# A nanobody against an Acinetobacter DUF2237 protein

The site on this DUF2237 domain-containing protein posed a mixed chemical problem. Built mostly from loops, it set aromatic and aliphatic side chains among charged groups and exposed backbone, so a binder had to cover greasy surface without stranding polar atoms. Nothing here was tested at the bench: structures and outcomes alike were model predictions.

Target sequence: MSYHPDPELNRLNVLGGALASCCFDPITGYYRDGFCHTGYADVGLHTVCAQMTSEFLSFSQRVGNDLTTPLPEVGFAGLQPGDFWCICVTRWVEAYQHQVAPPVKIHACHESVLQFVELETLMEYAV

Starting nanobody: QVQLQESGGGLVQAGGSLRLSCAASGSIFSINNMGWYRQAPGKEREFVATIASDGRTGYADSVKGRFTISRDNAKNTVYLQMNSLKPEDTAVYYCAVEYSYLGSDSPPVFYWGQGTQVTVSS

In silico complex, binder last:
Amino acid sequence: MSYHPDPELNRLNVLGGALASCCFDPITGYYRDGFCHTGYADVGLHTVCAQMTSEFLSFSQRVGNDLTTPLPEVGFAGLQPGDFWCICVTRWVEAYQHQVAPPVKIHACHESVLQFVELETLMEYAV
Amino acid sequence: QVQLQESGGGLVQAGGSLRLSCAASGSIFSINNMGWYRQAPGKEREFVATIASDGRTGYADSVKGRFTISRDNAKNTVYLQMNSLKPEDTAVYYCAVEYSYLGSDSPPVFYWGQGTQVTVSS
């Protein structure tokens, strides 16, 4: 299945450069192309390329965002600490407010993240 | 499993209107996103419109102002009102339903309908 990105949204990262890939194995991104870009269909705004930690994964499961249980029907094996994944910006903010925000691959975070998070704050989590 | 049944396609003259419907059934409790995609011969499938469970909508630029998406959450049914149709709207229109089993960041599971043909004659 192919998606066409929303033409009104660009592929710039939070630093103003070209959006870097987040991860291809496991393949991530709302559009399943390895990039944390977004469009009209992506109402969750999966724009933060986050590196999974044990703390974030446990927190996420507790708040109804289970990323560890496999979904074989879509080829999702579940995430482990160290994996990169495009997550909803509001889920990153939620984790930040609970002091368990995961590190981010700053060049792979879409510029729209800045509508929710100050760049200085996000840079504190850059890997 | 989710089953999708589309209806409302057909042949219409340019400037005319059609209303597409798609009902989702099966073992699902909530559907995050319902939408329409289309594929013309020799082209890749393209996004048309989407509607979230809370009513937020999105449209491809090529259909903005002419197409209106709506949904009936009680019936798990999505509609596409297509007005001011043009020959370039000719395509097979696919209903799509996005369901997330494990939370908002798990990969979505997309269910697709079989498609309904829309043909706009000039």

Numbering runs sequentially along each chain rather than following an antibody scheme. Each mutant was made from, and compared with, the incumbent, the best design so far.

## 1. p.Glu98Leu

Computed against the starting design, p.Glu98Leu was strongly negative for binding. In the binder's CDR3, Glu98 had hydrogen-bonded to target Tyr30 and rested against it. The mutant could not be placed reliably on the target. Leucine cannot form that side-chain bond, which may explain the loss.

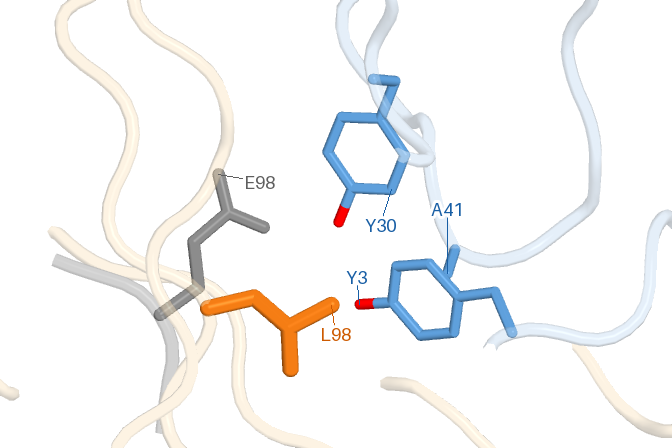
p.Glu98Leu laid onto the earlier pose near target Tyr3, Tyr30 and Ala41, with the old side chain gray, the new one orange and the target blue. Throughout, dashed lines are the polar contacts of just the one model drawn; the description keeps to bonds found in a majority of the models.

## 2. p.Asn33Tyr

With p.Asn33Tyr, predicted binding weakened sharply. CDR1 residue Asn33 had hydrogen-bonded to the backbone of target Ala41, and no dependable complex emerged with tyrosine. A long aromatic side chain probably could not reproduce the amide's short reach.

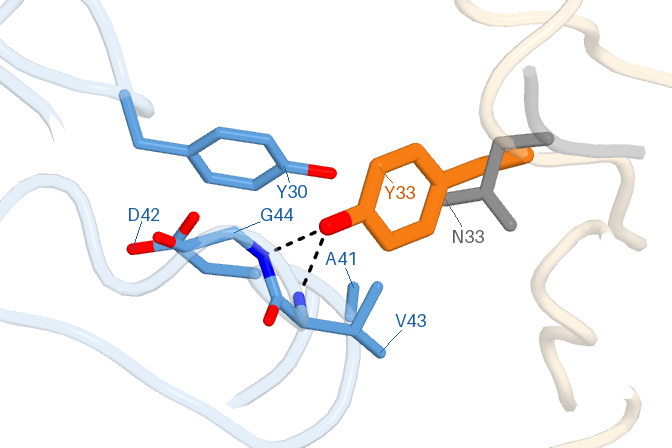
p.Asn33Tyr near target Tyr30, Ala41 and Val43.

## 3. p.Leu102Ile and p.Phe110Met

Introduced into CDR3, p.Leu102Ile and p.Phe110Met were a major predicted setback. Leu102 had made a backbone-to-backbone hydrogen bond with target Asp66 while lying against Asp66, Thr69 and Leu71. Phe110 had covered target Met1, Tyr3 and Tyr30. The mutant's placement was uncertain, and either branching near the backbone or losing the ring could have been responsible.

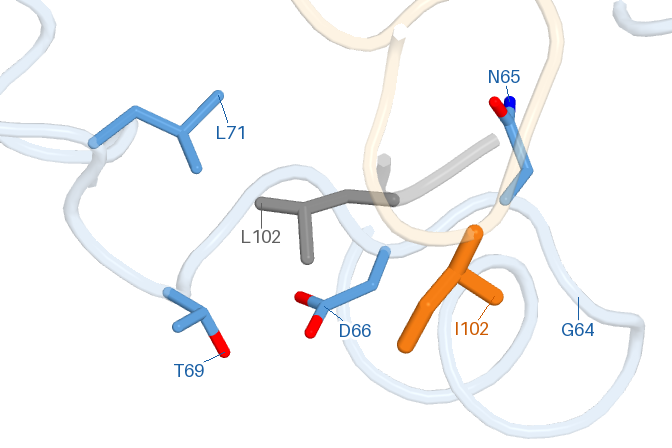
p.Leu102Ile near target Asp66, Thr69 and Leu71.

## 4. p.Asn33Ile and p.Gly58Ile

Computed against the incumbent, p.Asn33Ile with p.Gly58Ile was heavily unfavorable, leaving no trustworthy binding geometry. Isoleucine removed the amide that had bonded to target Ala41, and added bulk in CDR2 where Gly58 had only grazed target Tyr40. Their effects could not be separated.

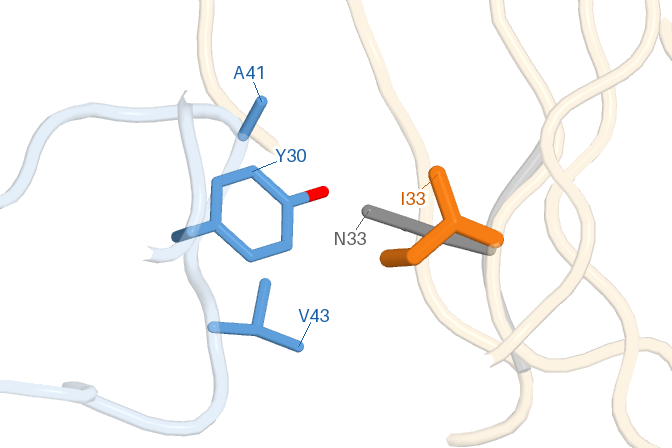
p.Asn33Ile laid onto the earlier pose near target Tyr30, Ala41 and Val43.

## 5. p.Pro107Trp

For p.Pro107Trp, the predicted binding call was much weaker. CDR3 residue Pro107 had nestled against target Arg32, Phe76 and Trp85, whereas the mutant found no convincing fit. Proline's compact ring suits aromatic faces, and an indole may have been the wrong shape for this space.

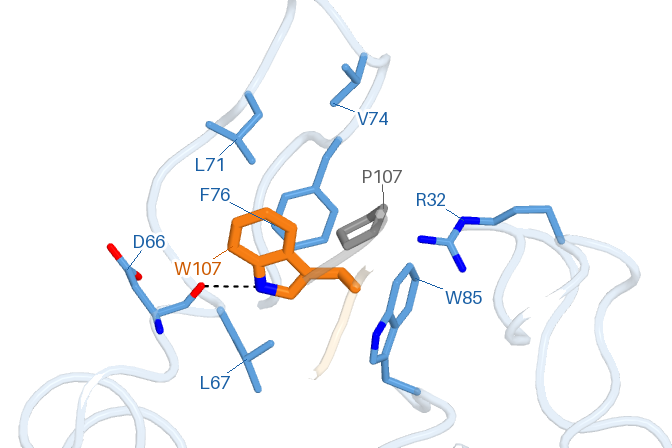
p.Pro107Trp near target Arg32, Phe76 and Trp85.

## 6. p.Asp54Asn, p.Val109Ile and p.Phe110Trp

Introduced together, p.Asp54Asn, p.Val109Ile and p.Phe110Trp improved predicted binding, and this mutant became the incumbent. In CDR2, Asp54 had lacked a steady partner, while Asn54 brushed target Val43. In CDR3, residue 109 shifted from target Val74 to Glu73. Trp110 only skimmed target Tyr3 and Tyr30, where phenylalanine had sat firmly and also reached Met1. These contacts did not explain the gain or single out a mutation.

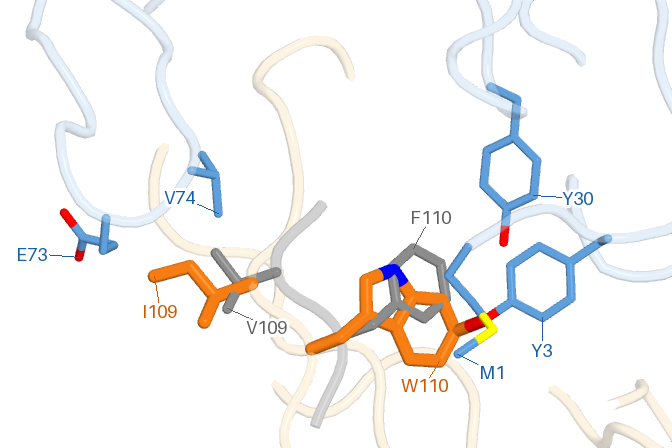
p.Phe110Trp and p.Val109Ile near target Tyr3, Tyr30, Glu73 and Val74.

## 7. p.Ala52Gly, p.Thr57Ile and p.Pro107Thr

Computed against the new incumbent, p.Ala52Gly, p.Thr57Ile and p.Pro107Thr were strongly negative for binding, with no settled pose. In CDR2, Ala52 had lightly touched target Val43, and Thr57 had no lasting contact. Pro107 had lain against target Phe76 and Trp85, making a hydroxyl there a plausible but unproven culprit.

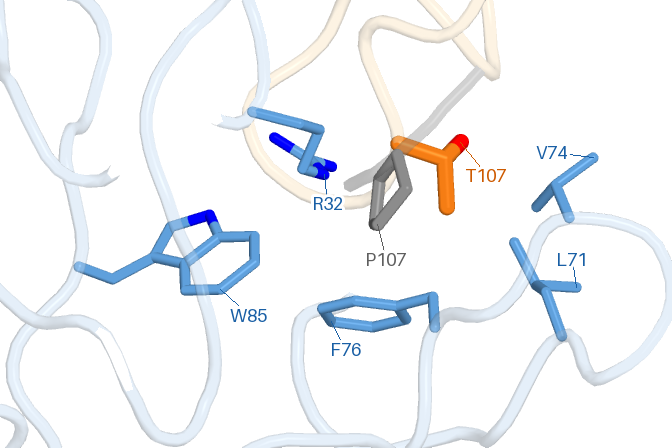
p.Pro107Thr near target Phe76 and Trp85.

## 8. p.Pro108Leu

With p.Pro108Leu, modelled binding fell steeply and the complex became uncertain. Pro108 had only glanced off target Arg32 and Val74, so lost contact seemed insufficient as an explanation. Proline restricts the backbone and may have held CDR3 in shape.

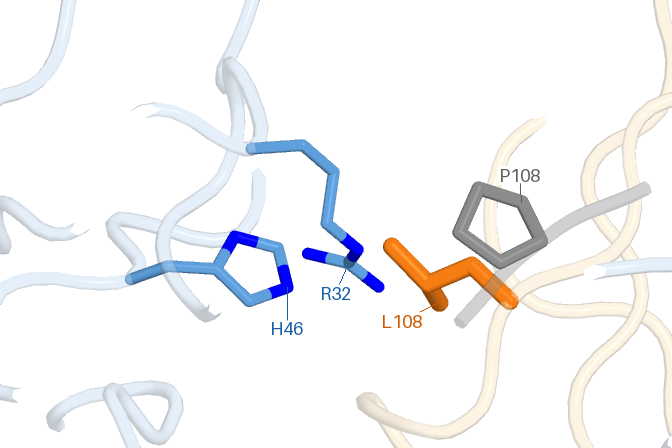
p.Pro108Leu near target Arg32 and His46.

## 9. p.Trp110Phe

Introduced into the incumbent, p.Trp110Phe was a large predicted setback and gave no reliable pose. Trp110 had made only light contact with target Tyr3 and Tyr30, which hardly explained this. Phenylalanine had served in the starting design, so the preference for tryptophan apparently depended on having Asn54, Ile109 or both.

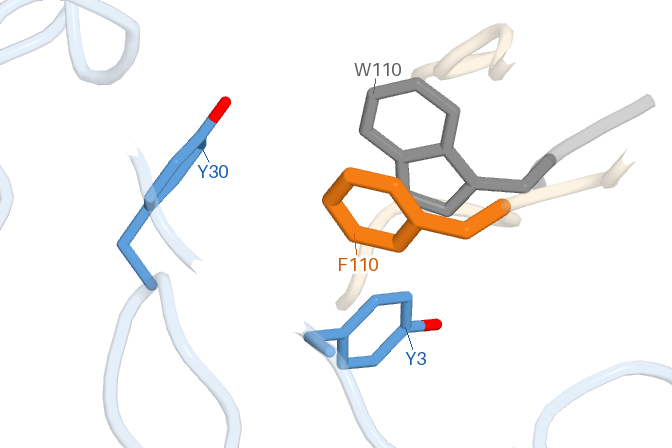
p.Trp110Phe near target Tyr3 and Tyr30.

## 10. p.Asn33Ser, p.Ala52Leu and p.Gly58Asp

Computed together, p.Asn33Ser, p.Ala52Leu and p.Gly58Asp were severely unfavorable, and the binder's position was unresolved. Asn33 had been hydrogen-bonding to target Tyr30 and the Ala41 backbone, perhaps beyond serine's reach. However, the mutant also enlarged Ala52, at the edge of target Val43, and added charge at Gly58, which had no steady partner. The cause remained ambiguous.

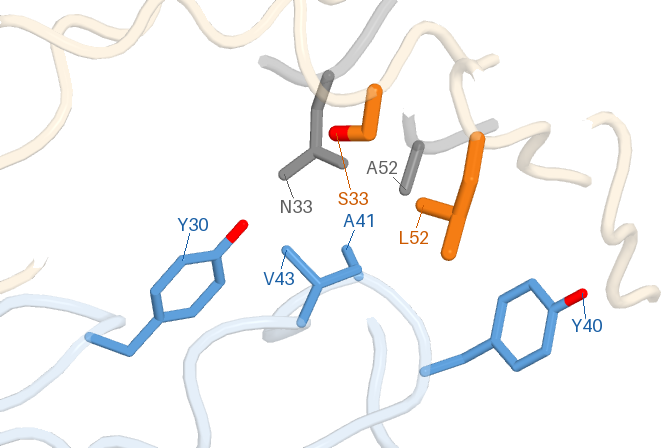
p.Asn33Ser and p.Ala52Leu near target Tyr30, Ala41 and Val43.

## 11. p.Ser100His and p.Tyr101Pro

For p.Ser100His with p.Tyr101Pro, the predicted binding call was greatly improved, and both mutations were carried forward. CDR3 residue 100 had no consistent target contact before or after, and Pro101 leaned on target Leu71 as tyrosine had.

The contacts changed elsewhere. Framework Phe47 gained packing against target Tyr40 and Ala41, and CDR2 Arg56 bonded to the target's Val43 backbone, while Asn33 lost its hydrogen bonds. A reshaped or stiffer CDR3 may have reseated the binder, though neither mutation could be credited alone.

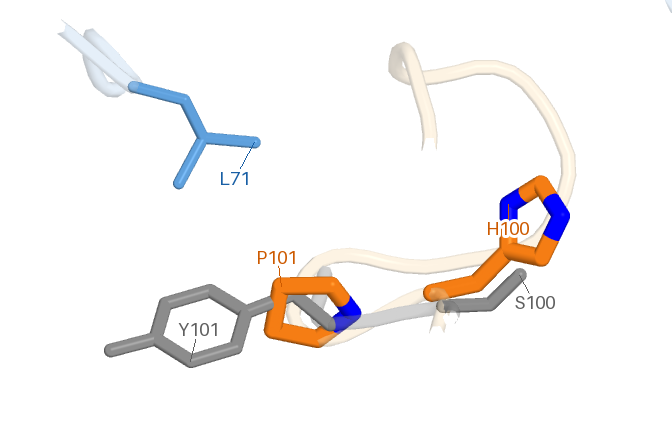
p.Tyr101Pro and p.Ser100His with target Leu71.

## 12. p.Leu102Gly

Introduced next, p.Leu102Gly was a predicted improvement and joined the incumbent. Glycine gave up leucine's packing against target Asp66, Thr69 and Leu71 but kept the backbone bond to Asp66. Framework Asp61 also lost a close, like-charged contact with target Glu8. Relief of that repulsion, or glycine's backbone freedom, may have outweighed the lost packing.

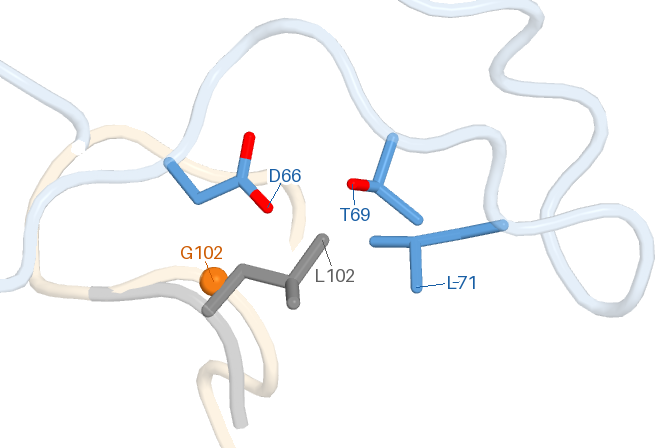
p.Leu102Gly near target Asp66, Thr69 and Leu71.

## 13. p.Arg56Asn, p.Ser104Gly and p.Ile109Val

Computed against the incumbent, p.Arg56Asn, p.Ser104Gly and p.Ile109Val were strongly negative for binding. Arg56 had bonded to the target's Val43 backbone and lain along Val43 and Leu45; the shorter asparagine merely brushed target Tyr40. In CDR3, Gly104 kept serine's backbone bond to target His46 but lost the bonds to Asn65 and Arg91. Val109 retained target Glu73 and added Val74.

Framework Glu44 and Phe47 also lost their packing on target His4 and Asp6, respectively. The missing hydrogen bonds were a likely cause, although no mutation was isolated.

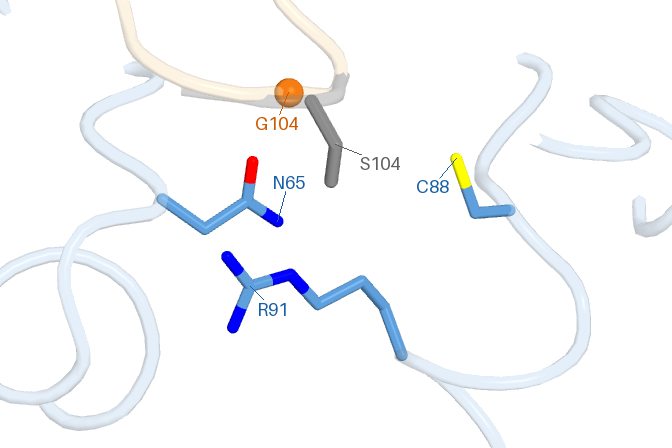
p.Ser104Gly near target Asn65, Cys88 and Arg91.

## 14. p.Pro107Leu

With p.Pro107Leu, predicted binding weakened greatly. Leucine kept proline's contacts with target Phe76 and Trp85 and added Arg32 and Val74. Touching more of the target was evidently not enough, and the contacts did not account for the drop.

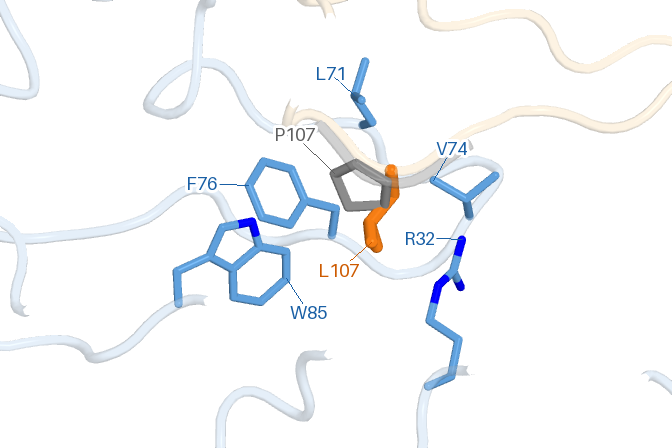
p.Pro107Leu near target Arg32, Val74, Phe76 and Trp85.

## 15. p.Pro107Ile

Introduced into the same incumbent, p.Pro107Ile was roughly neutral for predicted binding and was not retained. Isoleucine reached the same target residues as leucine had, while binder Phe47 lost contact with target Asp6. Its branching close to the backbone may have mimicked proline's restraint while keeping the side chain nonpolar, unlike threonine.

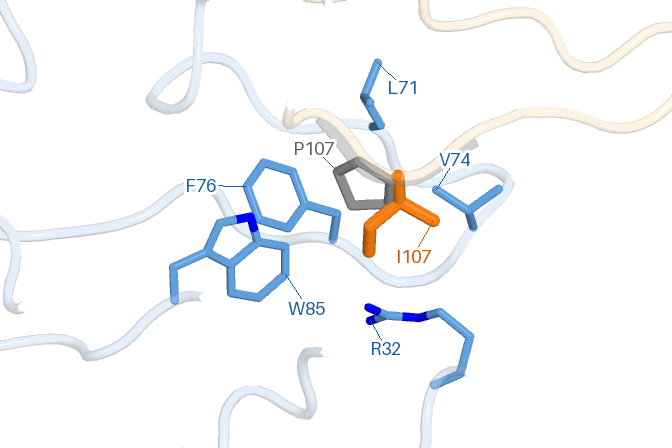
p.Pro107Ile near target Arg32, Val74, Phe76 and Trp85.

## What the predictions favored

The best design was mutant 12, carrying p.Asp54Asn, p.Ser100His, p.Tyr101Pro, p.Leu102Gly, p.Val109Ile and p.Phe110Trp. Its interface was modelled confidently, and its predicted binding far exceeded that of the start.

Final nanobody: QVQLQESGGGLVQAGGSLRLSCAASGSIFSINNMGWYRQAPGKEREFVATIASNGRTGYADSVKGRFTISRDNAKNTVYLQMNSLKPEDTAVYYCAVEYHPGGSDSPPIWYWGQGTQVTVSS

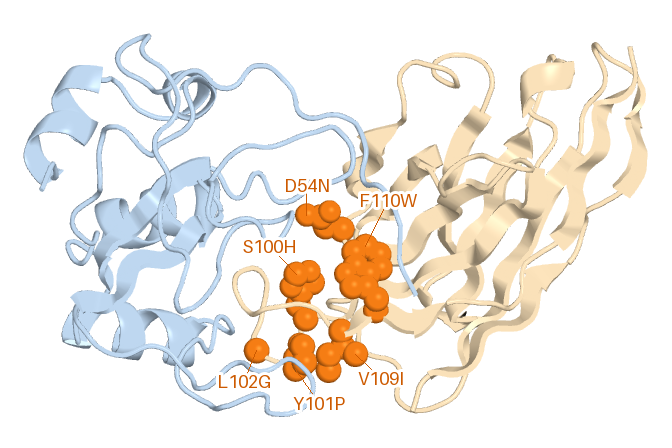
The final complex, with the target pale blue, the binder pale orange and side chains differing from the start as orange spheres.

The predictions favored a CDR3 anchored by hydrogen bonds: Glu98 to target Tyr30, the Gly102 backbone to Asp66, and Ser104 to His46, Asn65 and Arg91. Binder Asp105, never mutated, bonded to target Asn65, Trp85 and Cys88. Nonpolar side chains completed the loop, with Pro101 on target Leu71, Pro107 on Phe76 and Trp85, Ile109 on Glu73 and Trp110 on Tyr3.

Outside CDR3, the preferred design laid the long Arg56 along target Val43 and Leu45. Framework Phe47, Asp61 and Lys64 gathered around target Tyr40, while Tyr37, Glu44, Arg45 and Trp112 met the target's N-terminus.

The predictions argued against leucine at binder positions 98, 107 or 108, tryptophan at 107, and restoring Phe110 alone. Every mutant replacing Asn33 also fared poorly, although all preceded the loss of its hydrogen bonds. Overall, the models favored keeping polar anchors and a suitably shaped CDR3 over adding hydrophobic bulk.